Interviewer: The target is an ANTAR domain-containing protein from Streptomyces, with this sequence: MESHPSIDQARGMLMTLGPCTADEAWEILVEVSQHSNTKLRAVAEELIATTEGEPLPTPVRVALGEALRRRRAATG

The starting minibinder is: MNEAMIIIKPTVSLLESMLKEGGVDEDDLEDSAEHVERVAEKALKKAEDGDEDEEEVRLYRRLLRQLRRILRRIRRRKEAKKAAQ

Modelled complex:
């Protein structure tokens, strides 16, 4: 409950979206963080903020799209 | 806290955001949306069978309607793109 709730929630979202495992969702978050030059917690918060109508910032959206594509290519 | 509020609803919002803004491959979006739909369908069946709160069941049904609209939009965009080739 008190550790990293936004990161935990974002991981659950990515597991469902991928679809992918919890470890793969973590790798996606790290990859998005690195490629968008955005701190990991901030990435998680931005993903969740879409529920309030905030658009995903362009660097994060692009990095996420590429990470998902790489994941699918690797499993294909 | 239930899975619908914490995981599925925000995931549907994220899908909507990616569809609106573009820049994500439409085949990838379709695959993701189809999986989210299957997860939500399974969760709804579970909630209906378990005599869960009527508001929870209503939420899952609303999310499924939204997911189906998202899927129709993705498929229409893919068909329009194909027709333009």
């Amino acid at each position: 409950m008190e550790s990293h709730p936004s990161i935990d929630q974002a991981r659950g979202m990515l597991m469902t979206l991928g679809p992918c495992t919890a470890d793969e969702a973590w790798e996606i978050l790290v990859e998005v963080s690195q490629h968008s030059n955005t701190k990991l917690r901030a990435v998680a918060e931005e993903l969740i903020a879409t529920t309030e109508g905030e658009p995903l910032p362009t660097p994060v959206r692009v990095a996420l799209g590429e990470a998902l594509r790489r994941r699918r290519a690797a499993t294909g | 806290m239930n899975e619908a509020m914490i995981i599925i609803k925000p995931t549907v919002s994220l899908l909507e955001s990616m569809l609106k803004e573009g820049g994500v491959d439409e085949d990838d979006l379709e695959d993701s949306a189809e999986h989210v739909e299957r997860v939500a369908e399974k969760a709804l069946k579970k909630a209906e069978d378990g005599d869960e709160d009527e508001e929870e069941v209503r939420l899952y049904r609303r999310l499924l309607r939204q997911l189906r609209r998202i899927l129709r939009r993705i498929r229409r965009r893919k068909e329009a793109k194909k027709a333009a080739q």

Designer: All structures and mutation effects here come from a model's predictions rather than from measurement.

Interviewer: What happens with P10A/S32A?

Designer: It is predicted to bind far worse. In the binder's first helix, Pro10 lies against target Met13 and Thr51, while alanine reaches only Met13. In the second helix, Ala32 loses serine's hydrogen bonds to target Arg72 and the Leu17 backbone. Binder Ile6 also leaves target Gln9. Neither mutation can be blamed alone.

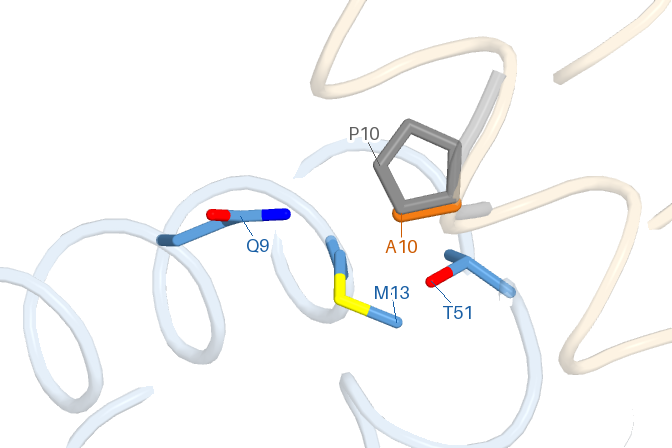
P10A near target Gln9, Met13 and Thr51, with the old side chain gray, the new one orange and target residues blue. The close-ups each come from a single predicted structure, whose polar contacts are dashed; only those that persist from model to model count as bonds in the text.

Interviewer: And L14G/E21R?

Designer: Predicted affinity falls sharply, and the model cannot place the binder reliably. Binder Leu14 normally sits among target Met13, Leu17, Leu47, Leu56 and Leu64. Glycine would leave that hydrophobic pocket empty, while Arg21 would put a positive charge beside target Arg61. Either could hurt.

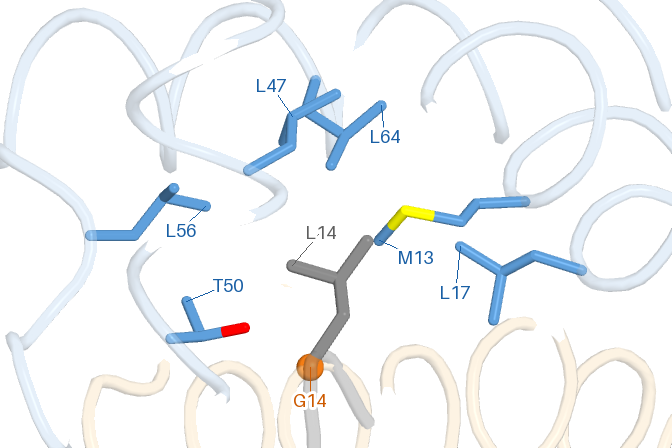
L14G laid onto the earlier pose, among target Met13, Leu17, Leu47, Leu56 and Leu64.

Interviewer: How about L14M/E21Q/V39Y?

Designer: That is much less likely to bind, by the model, again without a dependable pose. Methionine is hydrophobic but shaped differently from leucine, glutamine removes a charge beside target Arg61, and tyrosine adds bulk where binder Val39 meets target Thr16. The cause remains unresolved.

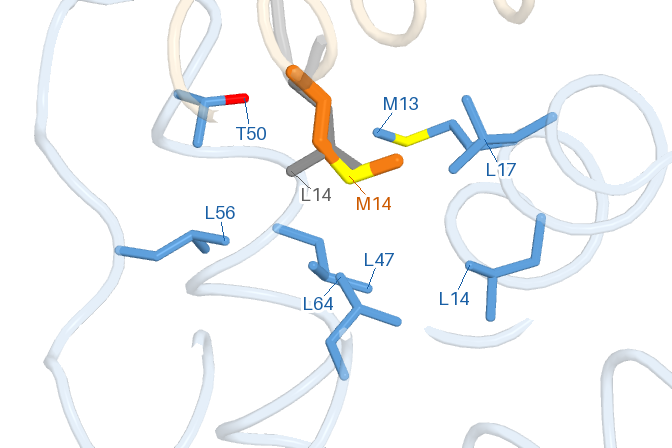
L14M with target Met13, Leu17, Leu47, Leu56 and Leu64.

Interviewer: What does S17T/E21Q do?

Designer: It is expected to enhance affinity, and becomes the baseline. Binder Thr17 gives up serine's hydrogen bond to the target Leu56 backbone, but keeps touching Thr50 and adds Pro55. Binder Gln21 takes over that bond and rests against target Pro55, Leu56 and Arg61, where glutamate met only Arg61. Together they seem to fit this target loop more fully.

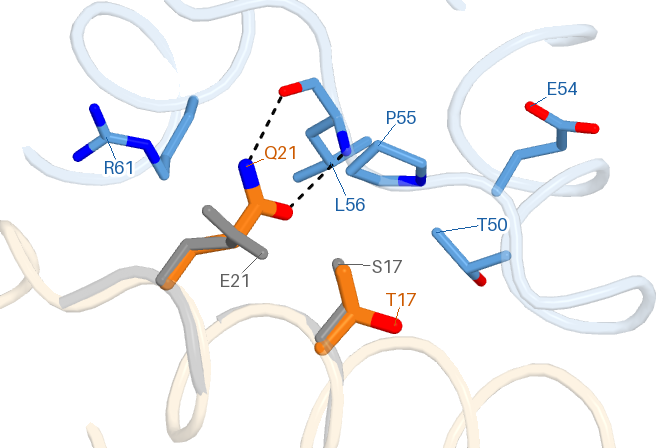
S17T/E21Q beside target Thr50, Pro55, Leu56 and Arg61.

Interviewer: What about T11S/D31M/S32A?

Designer: The variant is predicted to bind worse. Binder Ser11, lacking threonine's methyl group, only grazes target Thr16 and Leu17. Binder Met31 still touches target Arg72 but cannot form aspartate's salt bridge, and Ala32 drops the hydrogen bond to the target Leu17 backbone. A new bridge from binder Asp25 to Arg72 apparently does not compensate.

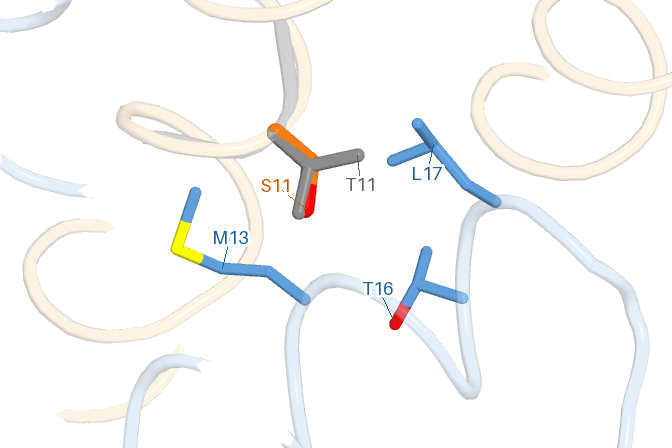
T11S beside target Met13, Thr16 and Leu17.

Interviewer: And I7L/D31L/H35Y?

Designer: Predicted affinity drops steeply. Binder Leu7 keeps target Gly12 but loses Gln9. Binder Leu31 forfeits the salt bridge to target Arg72, and Tyr35 lies against target Thr16 and Pro19 without histidine's hydrogen bond to the Thr16 backbone. Binder Asp28 also loses its bridge to target Arg69, so several losses may add up.

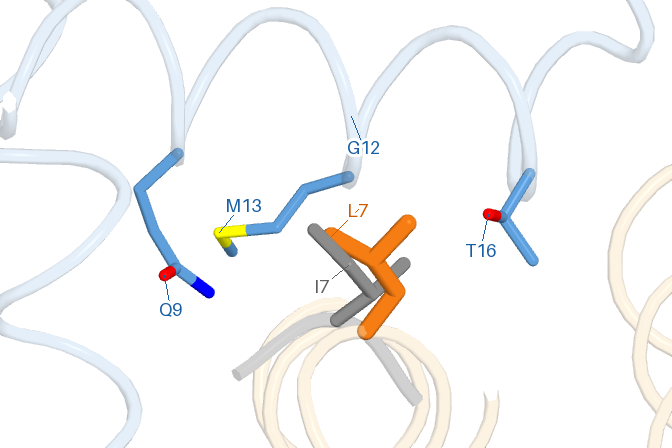
I7L near target Gln9, Gly12, Met13 and Thr16.

Interviewer: What does D27A do alone?

Designer: Predicted binding is essentially unchanged, so the baseline stays. Binder position 27, in the second helix, hardly reaches target Arg72 as either residue, which suggests its charge contributes little.

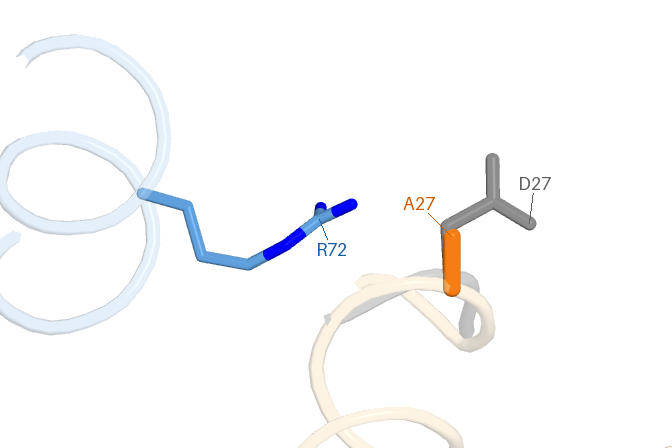
D27A near target Arg72.

Interviewer: How does Q21D fare?

Designer: It is expected to reduce affinity. Binder Asp21 touches target Arg61 and makes a backbone hydrogen bond with it, but loses Pro55 and Leu56, including the bond to Leu56's backbone. Aspartate is shorter and has no amide to donate that bond, which probably matters more than an opposite charge near the arginine.

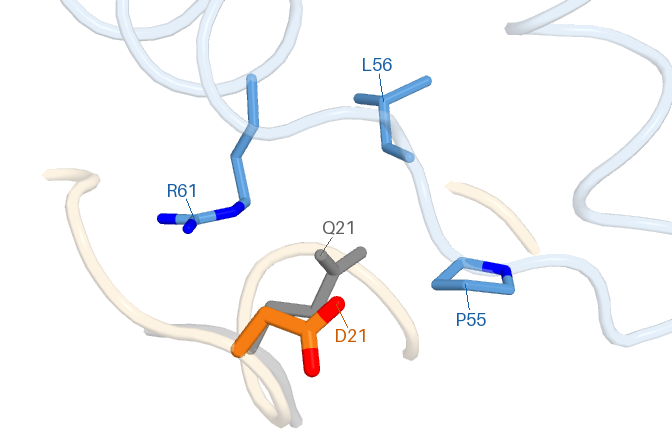
Q21D with target Pro55, Leu56 and Arg61.

Interviewer: And L14K/V39A?

Designer: The model makes binding far less likely and settles on no trustworthy arrangement. Lysine would bring a charge into binder Leu14's place among target Met13, Leu47 and Leu56, a plausible cause. However, Ala39 also shortens a side chain that meets target Thr16.

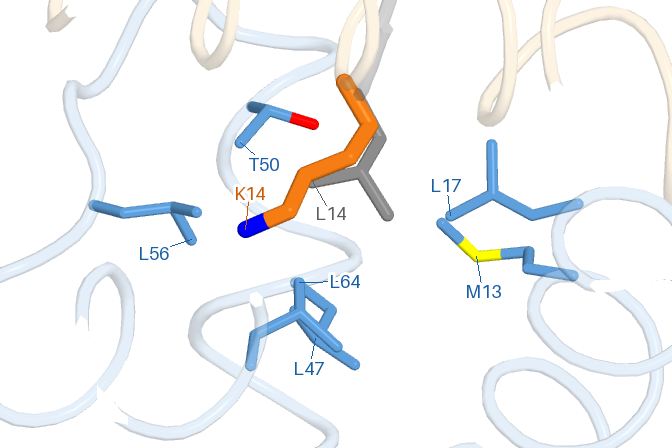
L14K laid onto the earlier pose, among target Met13, Leu17, Leu47, Leu56 and Leu64.

Interviewer: What about V36A?

Designer: Predicted affinity rises, making this the baseline. Valine's side chain rested against target Thr16, whereas binder Ala36 makes a backbone-to-backbone hydrogen bond with it. Neighbouring binder His35 gains contact with target Leu17 and Gly18. The smaller residue likely lets the second helix settle closer.

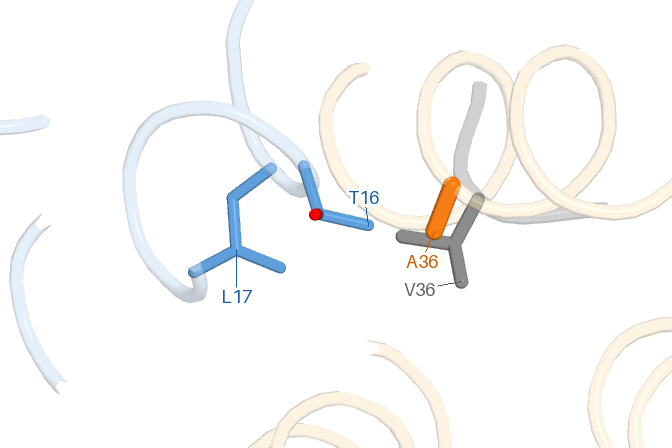
V36A beside target Thr16 and Leu17.

Interviewer: And S32A by itself?

Designer: It is predicted to bind about as well, and is not kept. Binder Ala32 still touches target Leu17 without serine's hydrogen bond to its backbone, so that bond seems dispensable in this baseline.

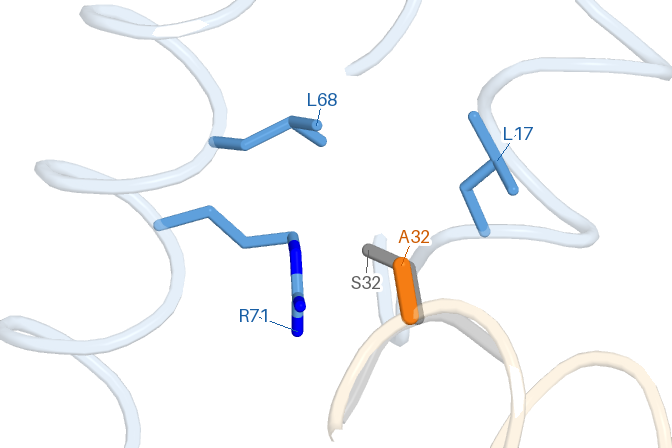
S32A with target Leu17, Leu68 and Arg71.

Interviewer: What happens with D28Q?

Designer: Predicted affinity falls. Binder Asp28, in the second helix, lies against target Arg69 and Arg72 and forms a salt bridge with the latter. Neutral glutamine touches Leu68 and Arg72 but makes no bridge, and binder Met18 loses target Leu64. These arginines appear to favor an acidic partner here.

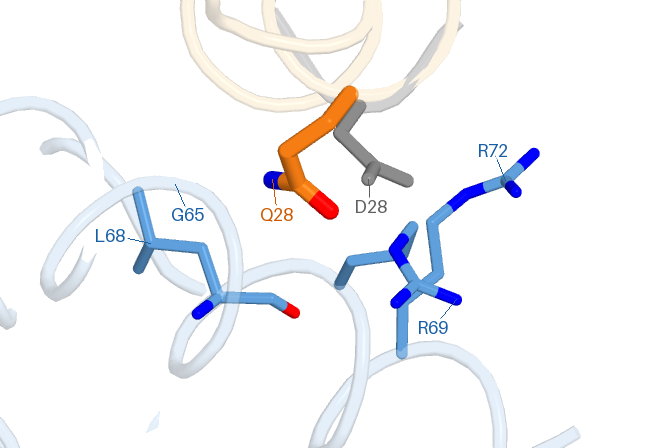
D28Q near target Leu68, Arg69 and Arg72.

Interviewer: And P10F/D28Q?

Designer: This too is predicted to bind worse. Binder Phe10 adds target Gln9 and Ile48 to proline's contacts, but binder Ile6 loses its backbone hydrogen bond to Gln9. Binder Gln28 trades the salt bridge for a hydrogen bond to the target Gly18 backbone. Since D28Q is unfavorable alone, I can only say phenylalanine does not rescue it.

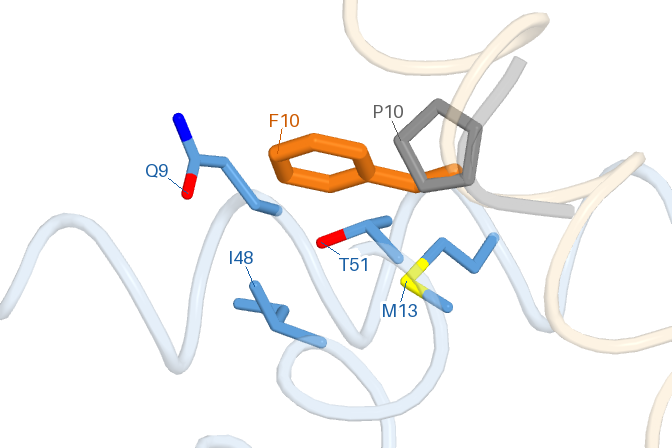
P10F with target Gln9, Met13, Ile48 and Thr51.

Interviewer: How about L14R/M18R?

Designer: It is expected to reduce affinity severely, and the binder's placement becomes uncertain. Binder Leu14 and Met18, a helical turn apart, cover target Met13, Leu47, Leu56 and Leu64. Arginines would probably pay heavily to bury their charges on that oily surface.

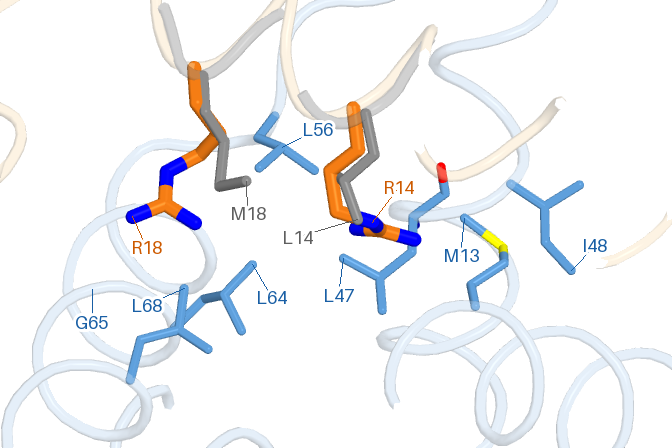
L14R/M18R laid onto the earlier pose, with target Met13, Leu47, Leu56, Leu64 and Leu68.

Interviewer: What does P10I/S32A do?

Designer: The variant is less likely to bind, by the model. Like phenylalanine, binder Ile10 adds target Gln9 and Ile48, while binder Ile6 loses its hydrogen bond to Gln9 and Ile7 its contact there. Ala32 again drops its backbone partner's hydrogen bond, but that was neutral alone. Suspicion therefore falls on isoleucine, which may fit poorly despite touching more.

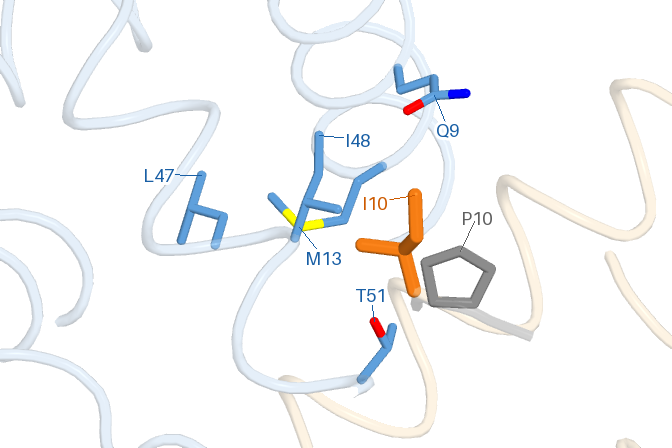
P10I with target Gln9, Met13, Ile48 and Thr51.

Interviewer: And S13A/D27A/S32A?

Designer: Predicted affinity holds about level, and the baseline stands. Binder Ala13 loosens from target Thr50 and Thr51, Ala27 stays marginal, and Ala32 keeps touching target Leu17 without the hydrogen bond. Binder Asp25 and Asp28 gain salt bridges to target Arg69, which could mask small losses.

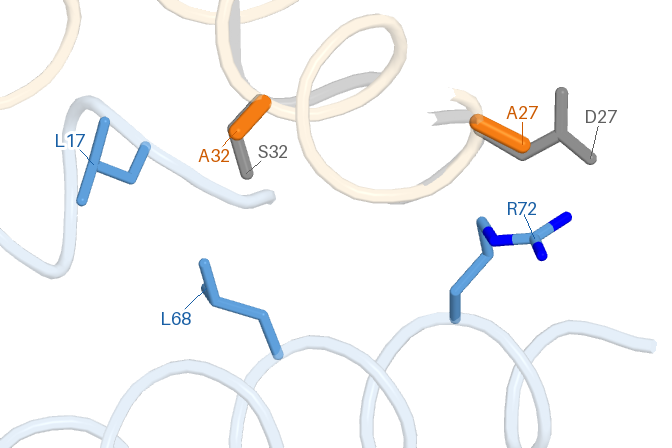
S32A and D27A near target Leu17, Leu68 and Arg72.

Interviewer: What about P10F/L15T/G23Y?

Designer: It is predicted to bind much worse, with no convincing pose. Phenylalanine adds bulk by target Met13, threonine weakens the hydrophobic side chain facing target Leu17, and tyrosine replaces a flexible glycine in the binder's loop near target Arg61. Any of these might contribute.

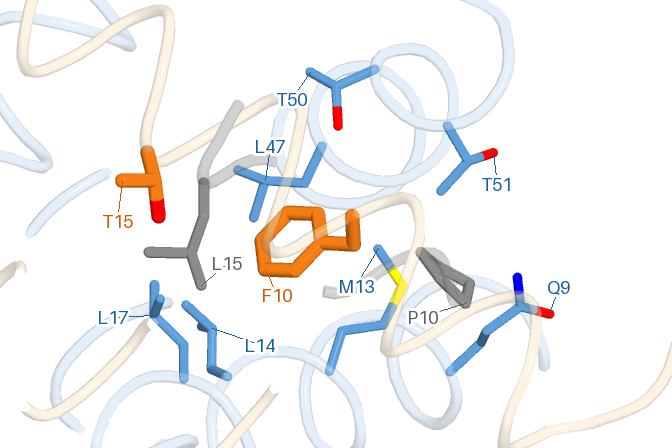
P10F and L15T with target Gln9, Met13, Leu17 and Thr51.

Interviewer: And P10A/T11S/D31F?

Designer: Predicted affinity rises, and this becomes the baseline. Binder Ala10 keeps only target Met13, and Ser11 only Thr16. Binder Phe31 exchanges the salt bridge for packing against target Pro19, Arg72 and Thr75. Binder Leu14 and Met18 gain target Leu64 and Leu68 respectively, while the contacts with target Gln9 disappear. The ring, reaching further than methionine or leucine did, is a plausible contributor. But none of these mutations appears alone, and P10A and T11S each occurred in losing variants, so context may matter.

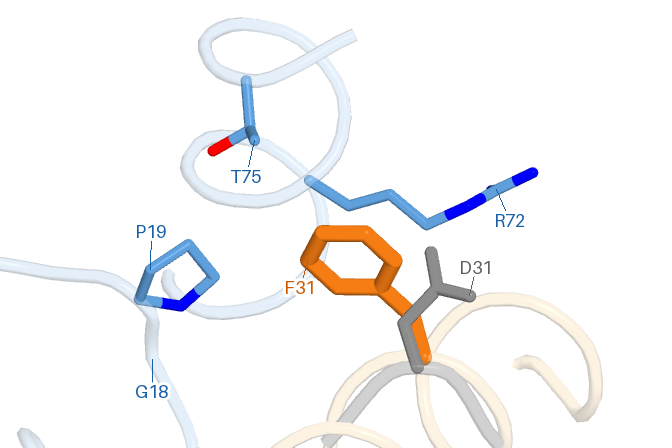
D31F with target Gly18, Pro19, Arg72 and Thr75.

Interviewer: Which design comes out best overall?

Designer: That last one, carrying P10A/T11S/S17T/E21Q/D31F/V36A. It is predicted to bind far better than the start, with a confidently modelled interface. Its sequence is: MNEAMIIIKASVSLLETMLKQGGVDEDDLEFSAEHAERVAEKALKKAEDGDEDEEEVRLYRRLLRQLRRILRRIRRRKEAKKAAQ

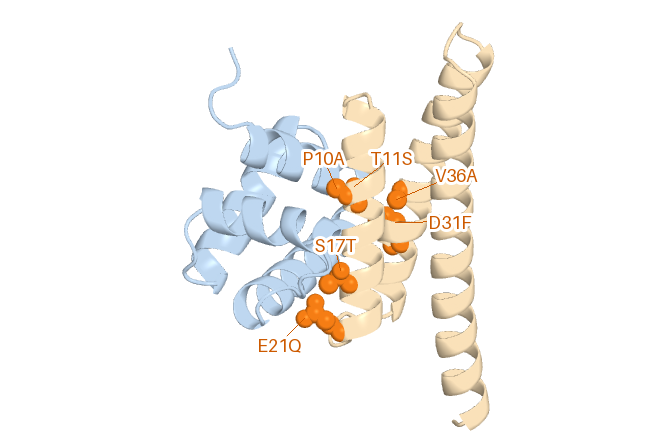
The final complex, with the target pale blue, the binder pale orange and side chains that differ from the start as orange spheres.

Interviewer: What does this target want from a binder?

Designer: The predictions favor a hydrophobic centre on the first helix: binder Leu14 among target Met13, Leu17, Leu47, Leu56 and Leu64, flanked by binder Leu15 and Met18. Every variant replacing Leu14 fares far worse, though always with other mutations. Nearby, they favor binder Thr17 with Gln21, whose amide can reach the target Leu56 backbone.

On the second helix, they favor an acidic binder residue at 28 facing target Arg69 and Arg72, and a small one at 36 against target Thr16, next to binder His35. Phenylalanine at 31 works in combination with small residues at 10 and 11. Binder positions 27 and 32 tolerate alanine, as 13 appears to.

The predictions argue against charge or a cavity in the hydrophobic centre, aspartate at 21, losing the charge at 28 and, more tentatively, bulky residues at 10, where extra contacts bring no predicted gain.